Designing an antibody against a Deinococcus virulence factor domain-containing protein

How does an antibody grip a surface where acidic side chains sit among greasy ones? This largely helical site on a virulence factor domain-containing protein from Deinococcus poses that problem: nonpolar patches favor burial, while carboxylates need polar partners to replace the water they lose.

Target sequence: MSRNVLIRFVRPPPVKISVSKAVTRTRQWDGEKMAAFLQEGLEIWAADKYPEFEMRVATSRQAEIRFENWKPEKKDAEELRAEIGEQIGLVMEGIEPEDYLSE

Starting antibody variable domains: VH: QVQLVQSGAEVKKPGSSVKVSCKASGYDFDDESMSWVRQAPGQGLEYLGIILFKTDTKNYNEKFKGRVTITADKSTSTAYMELSSLRSEDTAVYYCARRVLDEMIILSSFEVWGQGTMVTVSS VL: DVVMTQSPLSLPVTLGQPASISCRSSQSRRGSPFVLFFYWFQQRPGQSPRRLIYKVSNRASGVPDRFSGSGSGTDFTLKISRVEAEDVGVYYCMQQLVGQRTFGQGTKLEIK

Co-folded model of the target and the binder:
């Protein structure tokens, strides 16, 4: 029986690129590609410590971590959210920006 | 452009601690990180850990868990690595390294290394 | 834990000849291009390491095009098409995954 962990993350702000001294372009992050990257990184992290977890990641306008198929106690949920938040940062540190920015 | 400058060489006795600093200058982004790597004389590179500046998130090589502490002072753009309970085999050059995005070359990422700090542990 | 195994550990090469260094990761990943980052570093005598290759095959800024990286899965290769005197040093592969970084043992390239 898997415990579903649903993660909504907010895309980083668009990146501005100077084409010349007078001209800039704005590039957006590919949210679906980033969500897939983050999901896979979190699944790798969870495989040893939380093998019962099934991580699902999508972009959203608001960040959220939601638990399905079980209801952790309030203290345990707070600790788990903090731990997952740290892992999100570690996974995203590995990103190569050029692979995830639009034209 | 971006430089990492480390504190000077140290000579320590077994059982003591050492704290190496690494100051970033040039350009600094909120999403940056700092890694620590060491190299014993005549030997290869060994990862110690990383700190993410924005969230103060830390991750350590399990080999050093309990002995290494990595911290940062965001106001001075300085990271610190402290290694406790020193042994002779901790004699090494300690490097800091980070990935930065140059605002003039946003599409590329590169890794910058400090000059290294020699830590000698001897009786 | 992940182990990165380089071969050979010592590589004497004649100037102008090609060189090839292999690196094998002990850790298999289910076909994902998104989470595994693989790098090559060069350390010249008396210097800090520098990054040569990132994301398996991309040359870092300022790296000559005689250096190339390739590989997939658990097996990766650094090639130098024509070795020059300035290429002397130790070469390390490195795998990065979720904040953890693991280096190979290093390959010492020497001119014979």
């Amino acid at each position: 029986m898997s415990r579903n962990v649903l993660i909504r993350f907010v895309r980083p702000p668009p990146v501005k690129i100077s084409v010349s001294k007078a001209v800039t372009r704005t590039r957006q992050w590919d949210g679906e590609k980033m969500a897939a990257f983050l999901q896979e990184g979190l699944e790798i992290w969870a495989a040893d410590k939380y093998p019962e977890f099934e991580m699902r990641v999508a972009t959203s306008r608001q960040a959220e971590i939601r638990f399905e198929n079980w209801k952790p106690e309030k203290k345990d949920a707070e600790e788990l959210r903090a731990e997952i938040g740290e892992q999100i940062g570690l996974v995203m540190e590995g990103i190569e920006p050029e692979d995830y920015l639009s034209e | 452009q971006v430089q990492l400058v480390q504190s000077g060489a140290e000579v320590k006795k077994p059982g003591s601690s050492v704290k190496v600093s690494c100051k970033a200058s040039g350009y600094d982004f909120d999403d940056e990180s700092m890694s620590w790597v060491r190299q014993a004389p005549g030997q290869g590179l060994e990862y110690l850990g990383i700190i993410l500046f924005k969230t103060d998130t830390k991750n350590y090589n399990e080999k050093f868990k309990g002995r290494v502490t990595i911290t940062a002072d965001k106001s001075t753009s300085t990271a610190y690595m402290e290694l406790s309970s020193l042994r002779s085999e901790d004699t090494a050059v300690y490097y800091c390294a980070r990935r930065v995005l140059d605002e003039m070359i946003i599409l590329s990422s590169f890794e910058v290394w400090g000059q290294g700090t020699m830590v000698t542990v001897s009786s | 834990d992940v182990v990165m195994t380089q071969s050979p550990l010592s590589l004497p090469v004649t100037l102008g000849q090609p060189a090839s260094i292999s690196c094998r990761s002990s850790q298999s990943r289910r076909g994902s291009p998104f989470v595994l980052f693989f790098y090559w570093f060069q350390q010249r005598p008396g210097q800090s390491p520098r990054r040569l290759i990132y994301k398996v095959s991309n040359r870092a800024s300022g790296v000559p095009d005689r250096f190339s990286g390739s590989g997939s899965g658990t097996d990766f290769t650094l090639k130098i098409s024509r070795v020059e005197a300035e290429d002397v040093g130790v070469y390390y592969c490195m795998q990065q995954l979720v904040g953890q970084r693991t280096f190979g043992q290093g390959t010492k390239l020497e001119i014979k």

Nothing here is measured in a lab: structures and outcomes alike are computed predictions. Numbering runs sequentially along each chain, without an antibody numbering scheme. Each candidate is compared with the parent sequence, the best design so far.

1. Should heavy-chain D102P/M104G with light-chain S32R bind worse than the parent sequence? No, it is predicted to bind better, and all three substitutions are kept. In CDR-H3, position 102 stays out of contact, while G104 now grazes target I17 and S18. In CDR-L1, R32 gives up serine's hydrogen bond to target E40. These contacts do not explain the gain, and no single substitution can take the credit.

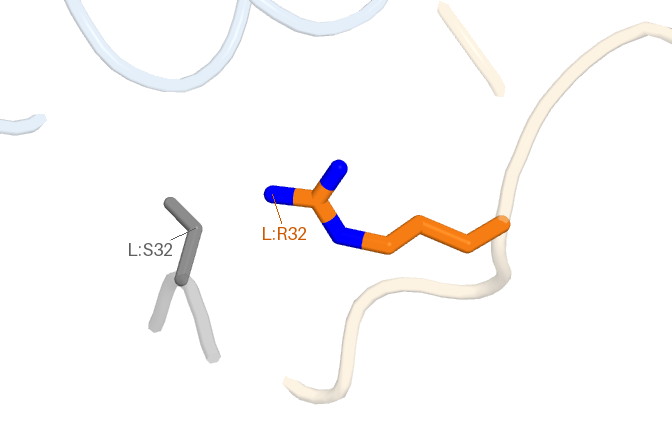
Light-chain S32R, with the old binder laid onto the new pose, the old side chain gray and the new orange; target residues, blue in other close-ups, are too distant to draw. Each close-up shows one of several predicted models, with close polar atoms joined by dashes; a bond that most other predictions lack is treated as absent in the text.

2. Is heavy-chain E103K something I'd regret ordering? No, predicted binding improves, and it is carried forward. The CDR-H3 glutamate has no steady contact, whereas lysine brushes target V15, K16 and I17. Neighboring heavy-chain G104 gains backbone-to-backbone hydrogen bonds with target K16 and S18, suggesting that the loop settles better along this strand.

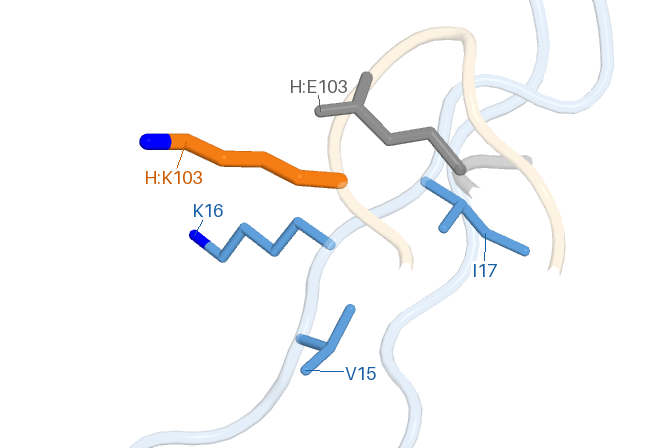
Heavy-chain E103K with target V15, K16 and I17, the old binder overlaid on the new pose.

3. Any binding benefit from heavy-chain L52W? None; it is a predicted liability. In CDR-H2, tryptophan keeps leucine's packing against target G89, L90 and E93 and adds a hydrogen bond to E93. However, the pose shifts, and heavy-chain T57 and L101 lose their packing against target L90 and P97, respectively. The larger ring may displace the antibody.

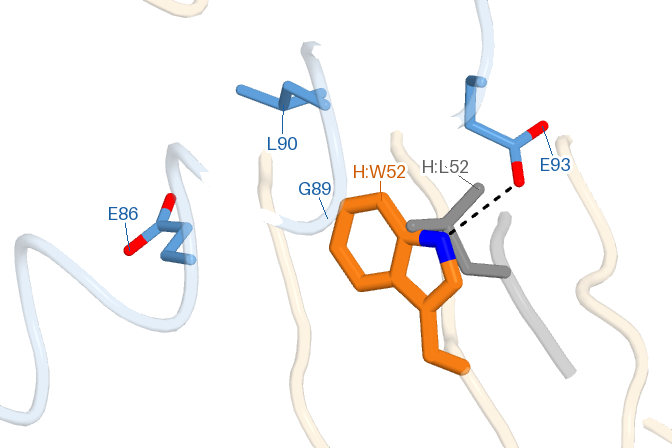
Heavy-chain L52W with target E86, G89, L90 and E93.

4. Should light-chain Y54D weaken binding? Yes, it is predicted to bind worse than the parent sequence. The framework tyrosine rests against target E96 and D99 and hydrogen-bonds to D99. Aspartate instead puts a negative charge near both carboxylates, which probably repel it.

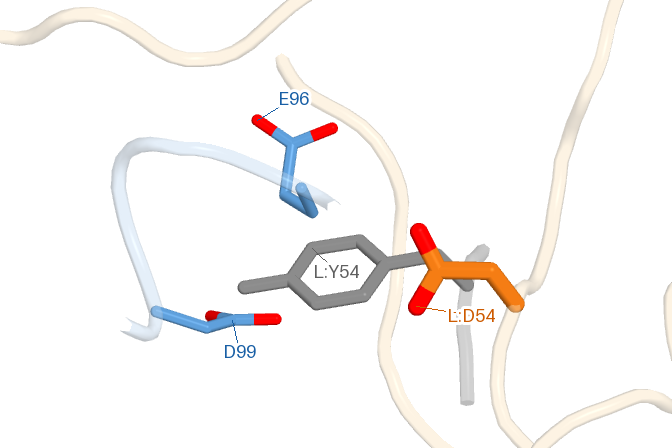
Light-chain Y54D with target E96 and D99.

5. Would I regret ordering heavy-chain T57V with light-chain Q96G/G99V? Probably; modelled binding gets far worse. Heavy-chain V57 still packs against target E86 and L90. In CDR-L3, G96 loses glutamine's faint contacts with target L90, E93 and G94, while V99 skims target W45, Q87 and L90. Removing one glycine and adding another may disturb that loop, but the three effects cannot be separated.

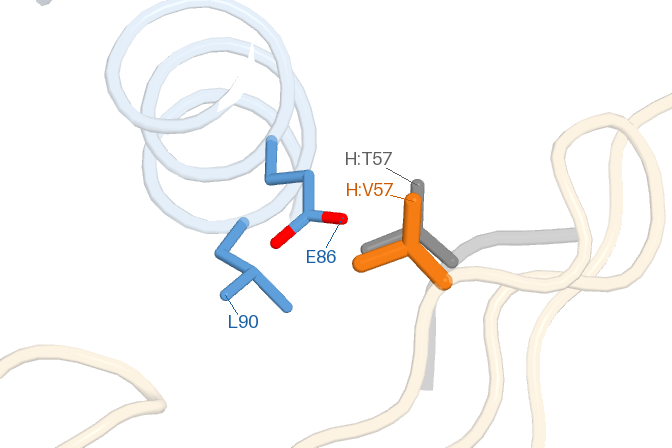
Heavy-chain T57V with target E86 and L90.

6. Does light-chain G31L offer any binding benefit? No benefit and no harm are predicted, so the parent sequence stays. Neither residue at this CDR-L1 position makes steady target contact, so the added nonpolar surface appears to go unused in this pose.

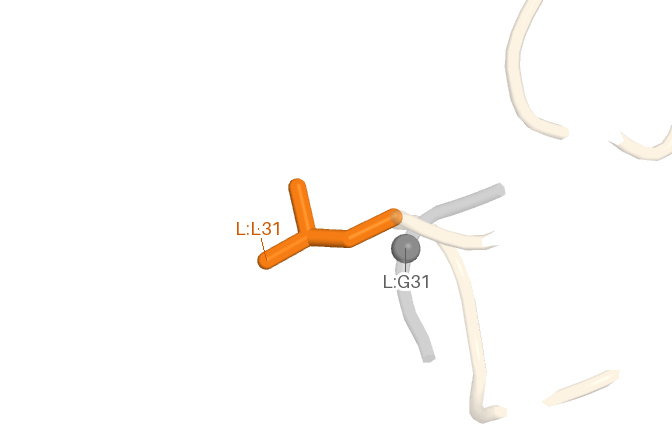
Light-chain G31L, with no target residue near enough to draw.

7. Should light-chain G31L/P33D/N58K/R101K bind worse than the parent sequence? No, it is expected to bind better, and it becomes the new parent sequence. The pose shifts, and light-chain L31 now packs against target I44. Light-chain D33 lies against target F37 and makes a backbone hydrogen bond to target E40, which proline only grazes, although this brings like charges close. Light-chain K58 and K101 lose their predecessors' marginal contacts, while heavy-chain R99 gains a salt bridge to target E96. A better seated CDR-L1 is a plausible cause, but the gain belongs to the group.

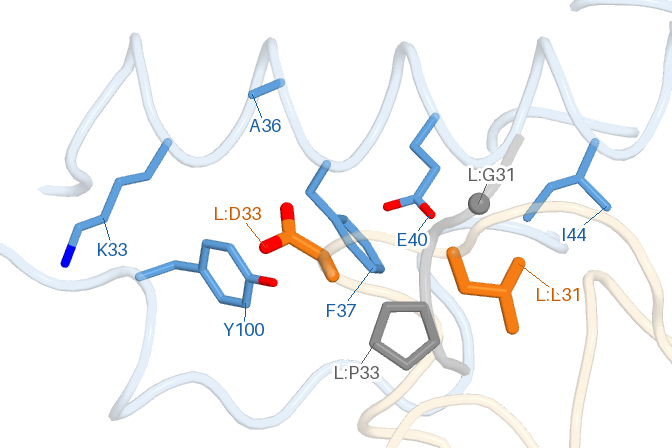
Light-chain G31L/P33D with target residues including F37, E40 and I44, the old binder overlaid on the new pose.

8. Is heavy-chain G104Q an order I'd regret? Probably; predicted binding falls sharply. Glycine lightly touches target K16 and I17, while glutamine makes a backbone hydrogen bond with target S18. Elsewhere, light-chain R32 and F34 lose contacts with target E40. CDR-H3 may need glycine's flexibility here, consistent with the earlier gain in the candidate that replaces methionine.

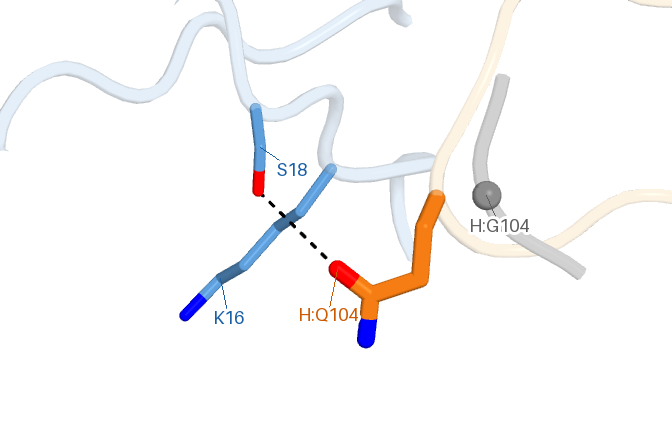
Heavy-chain G104Q with target K16 and S18.

9. Anything to gain from heavy-chain T57S? No, it is predicted to weaken binding. This CDR-H2 threonine packs against target E86 and L90, whereas serine holds only E86. Threonine's methyl group probably supplies useful nonpolar contact with the leucine.

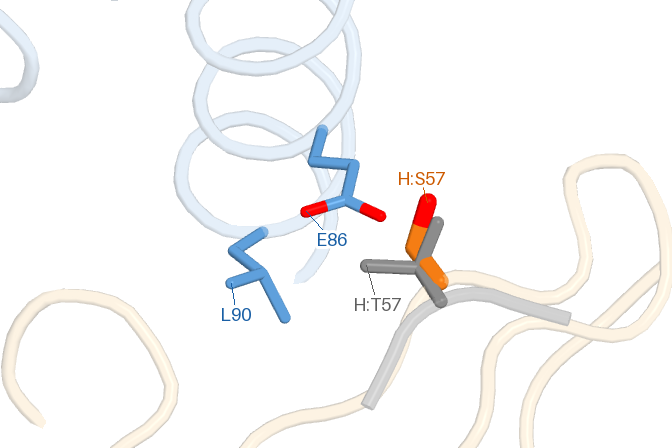
Heavy-chain T57S with target E86 and L90.

10. Should we expect weaker binding from heavy-chain V100P? Yes, the prediction is far worse than for the parent sequence. Neither residue steadily contacts the target, yet the pose shifts, and heavy-chain R99, L101 and L107 lose their packing against target G94, P97 and I17, respectively. Proline restricts the backbone and lacks an amide hydrogen, so it may reshape CDR-H3.

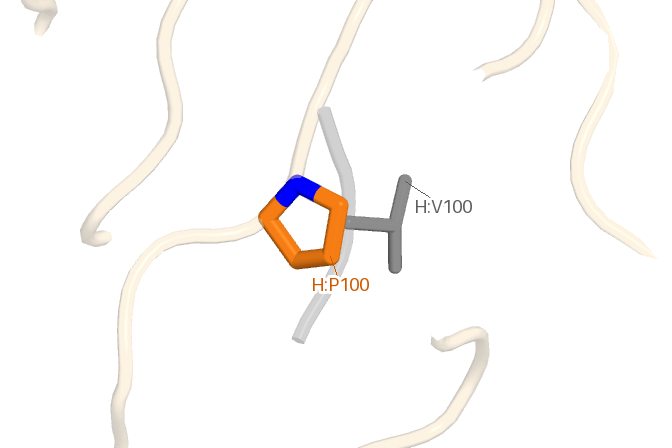
Heavy-chain V100P, the old binder overlaid on the new pose, with no target residue near enough to draw.

11. Would light-chain R29L be a regrettable order? Probably; computed binding gets worse. The CDR-L1 arginine lies against target E43 and I44 and forms a salt bridge with E43. Leucine holds neither, and light-chain D33 also loses its packing and hydrogen bond. Arginine's reach and charge seem to anchor the loop.

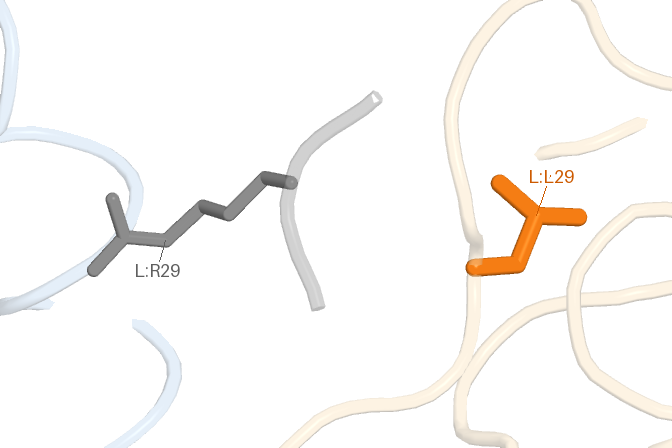
Light-chain R29L, the old binder overlaid on the new pose, with no target residue near enough to draw.

12. Any binding benefit from light-chain D33S? Neither benefit nor harm is predicted, and it is not kept. Serine retains the packing against target F37 and the backbone hydrogen bond to target E40, so aspartate's charge appears dispensable. Any relief from repulsion may be offset by losses elsewhere, including the salt bridge between heavy-chain R99 and target E96.

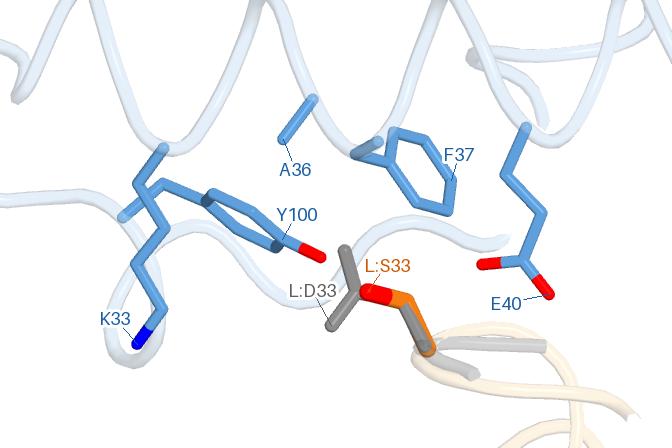
Light-chain D33S with target K33, A36, F37, E40 and Y100.

13. Should heavy-chain L101Y bind worse than the parent sequence? No, it is predicted to bind about the same, and the parent sequence stands. Both CDR-H3 residues pack against target P97. Tyrosine adds hydrogen bonds to the backbone of target G94 and I95, but heavy-chain R99 loses its own to I95, perhaps making an even trade.

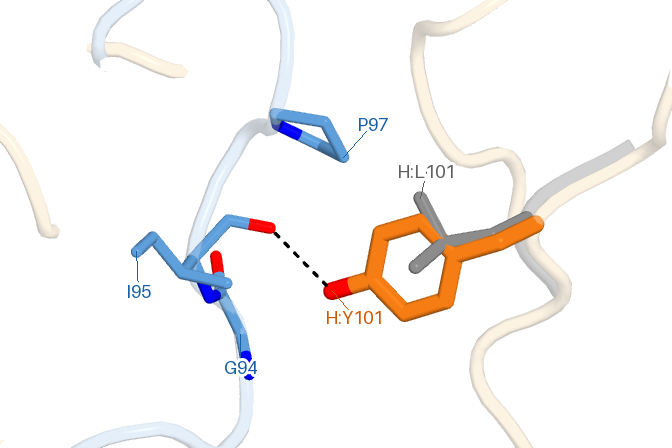
Heavy-chain L101Y with target G94, I95 and P97.

14. Is heavy-chain E32Y/T57V/K58T something I'd regret ordering? Probably; predicted binding declines. Heavy-chain positions 32 and 58 have no steady target contact before or after, and V57 keeps its packing against target E86 and L90. Elsewhere, heavy-chain L107 leaves target I17, and light-chain R32 loses its salt bridge to target E43. Both candidates containing T57V fare worse, but neither isolates it.

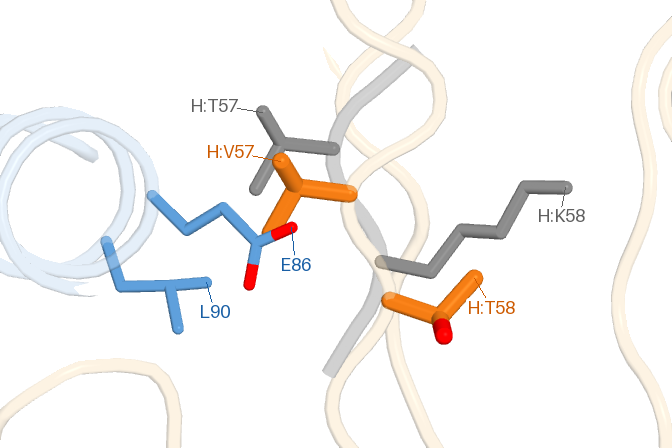
Heavy-chain T57V/K58T with target E86 and L90.

15. Does binding benefit from heavy-chain I50K? No, it is a large predicted liability. The CDR-H2 isoleucine packs against target E93, and lysine forms a salt bridge with it instead. Meanwhile, light-chain R32 and D33 lose contacts with the target helix bearing F37, E40 and E43. Fitting another charge into this crowded spot may cost more than the pairing returns.

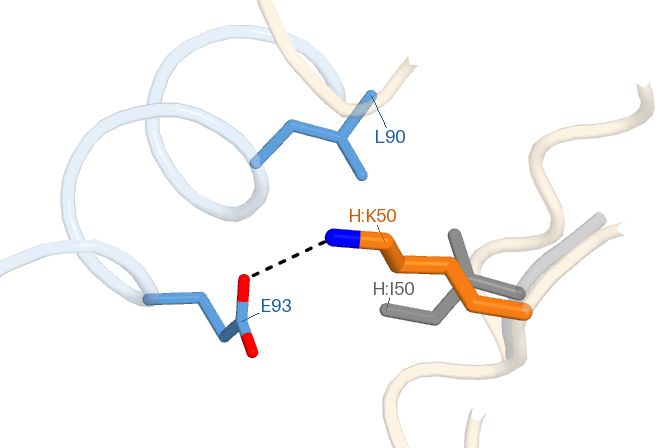
Heavy-chain I50K with target L90 and E93.

Which design comes out best? Candidate 7, which is predicted to bind far better than the start, with a confidently modelled interface. It carries heavy-chain D102P/E103K/M104G and light-chain G31L/S32R/P33D/N58K/R101K.

Final sequence: VH: QVQLVQSGAEVKKPGSSVKVSCKASGYDFDDESMSWVRQAPGQGLEYLGIILFKTDTKNYNEKFKGRVTITADKSTSTAYMELSSLRSEDTAVYYCARRVLPKGIILSSFEVWGQGTMVTVSS VL: DVVMTQSPLSLPVTLGQPASISCRSSQSRRLRDFVLFFYWFQQRPGQSPRRLIYKVSKRASGVPDRFSGSGSGTDFTLKISRVEAEDVGVYYCMQQLVGQKTFGQGTKLEIK

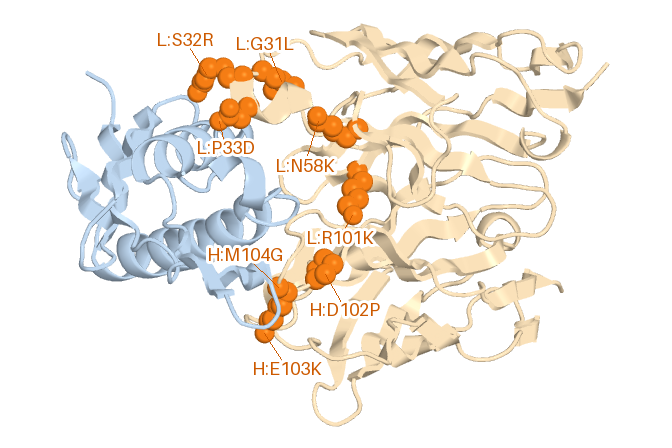
The whole final complex, target pale blue and binder pale orange, with side chains that differ from the start as orange spheres.

What does this target want from a binder? The predictions favor positive or hydrogen-bonding partners for its acids. Heavy-chain S33 and R99 and light-chain Q96 surround target E93, while heavy-chain R99 and S109 engage target E96, with the ring of light-chain Y54 alongside. Light-chain K55 pairs with target D99, and light-chain R29 and R32 with target E43. The CDR-L1 backbone supplies hydrogen bonds to target E40.

They also favor well-fitted nonpolar packing: light-chain L31, F34, F37 and V98 over the patch formed by target F37, I44 and V91; heavy-chain I50, L52 and T57 around target L90 and E93; leucine or tyrosine at heavy-chain 101 against target P97; and heavy-chain L107 against target V15 and I17. Within CDR-H3, they prefer V100, K103 and G104, despite little side-chain contact.

They disfavor an acid at light-chain 54, leucine in place of light-chain R29, and, on the heavy chain, lysine at 50, tryptophan at 52, serine at 57, proline at 100 and glutamine at 104. A new hydrogen bond or salt bridge is no assurance of better predicted binding when contacts elsewhere give way.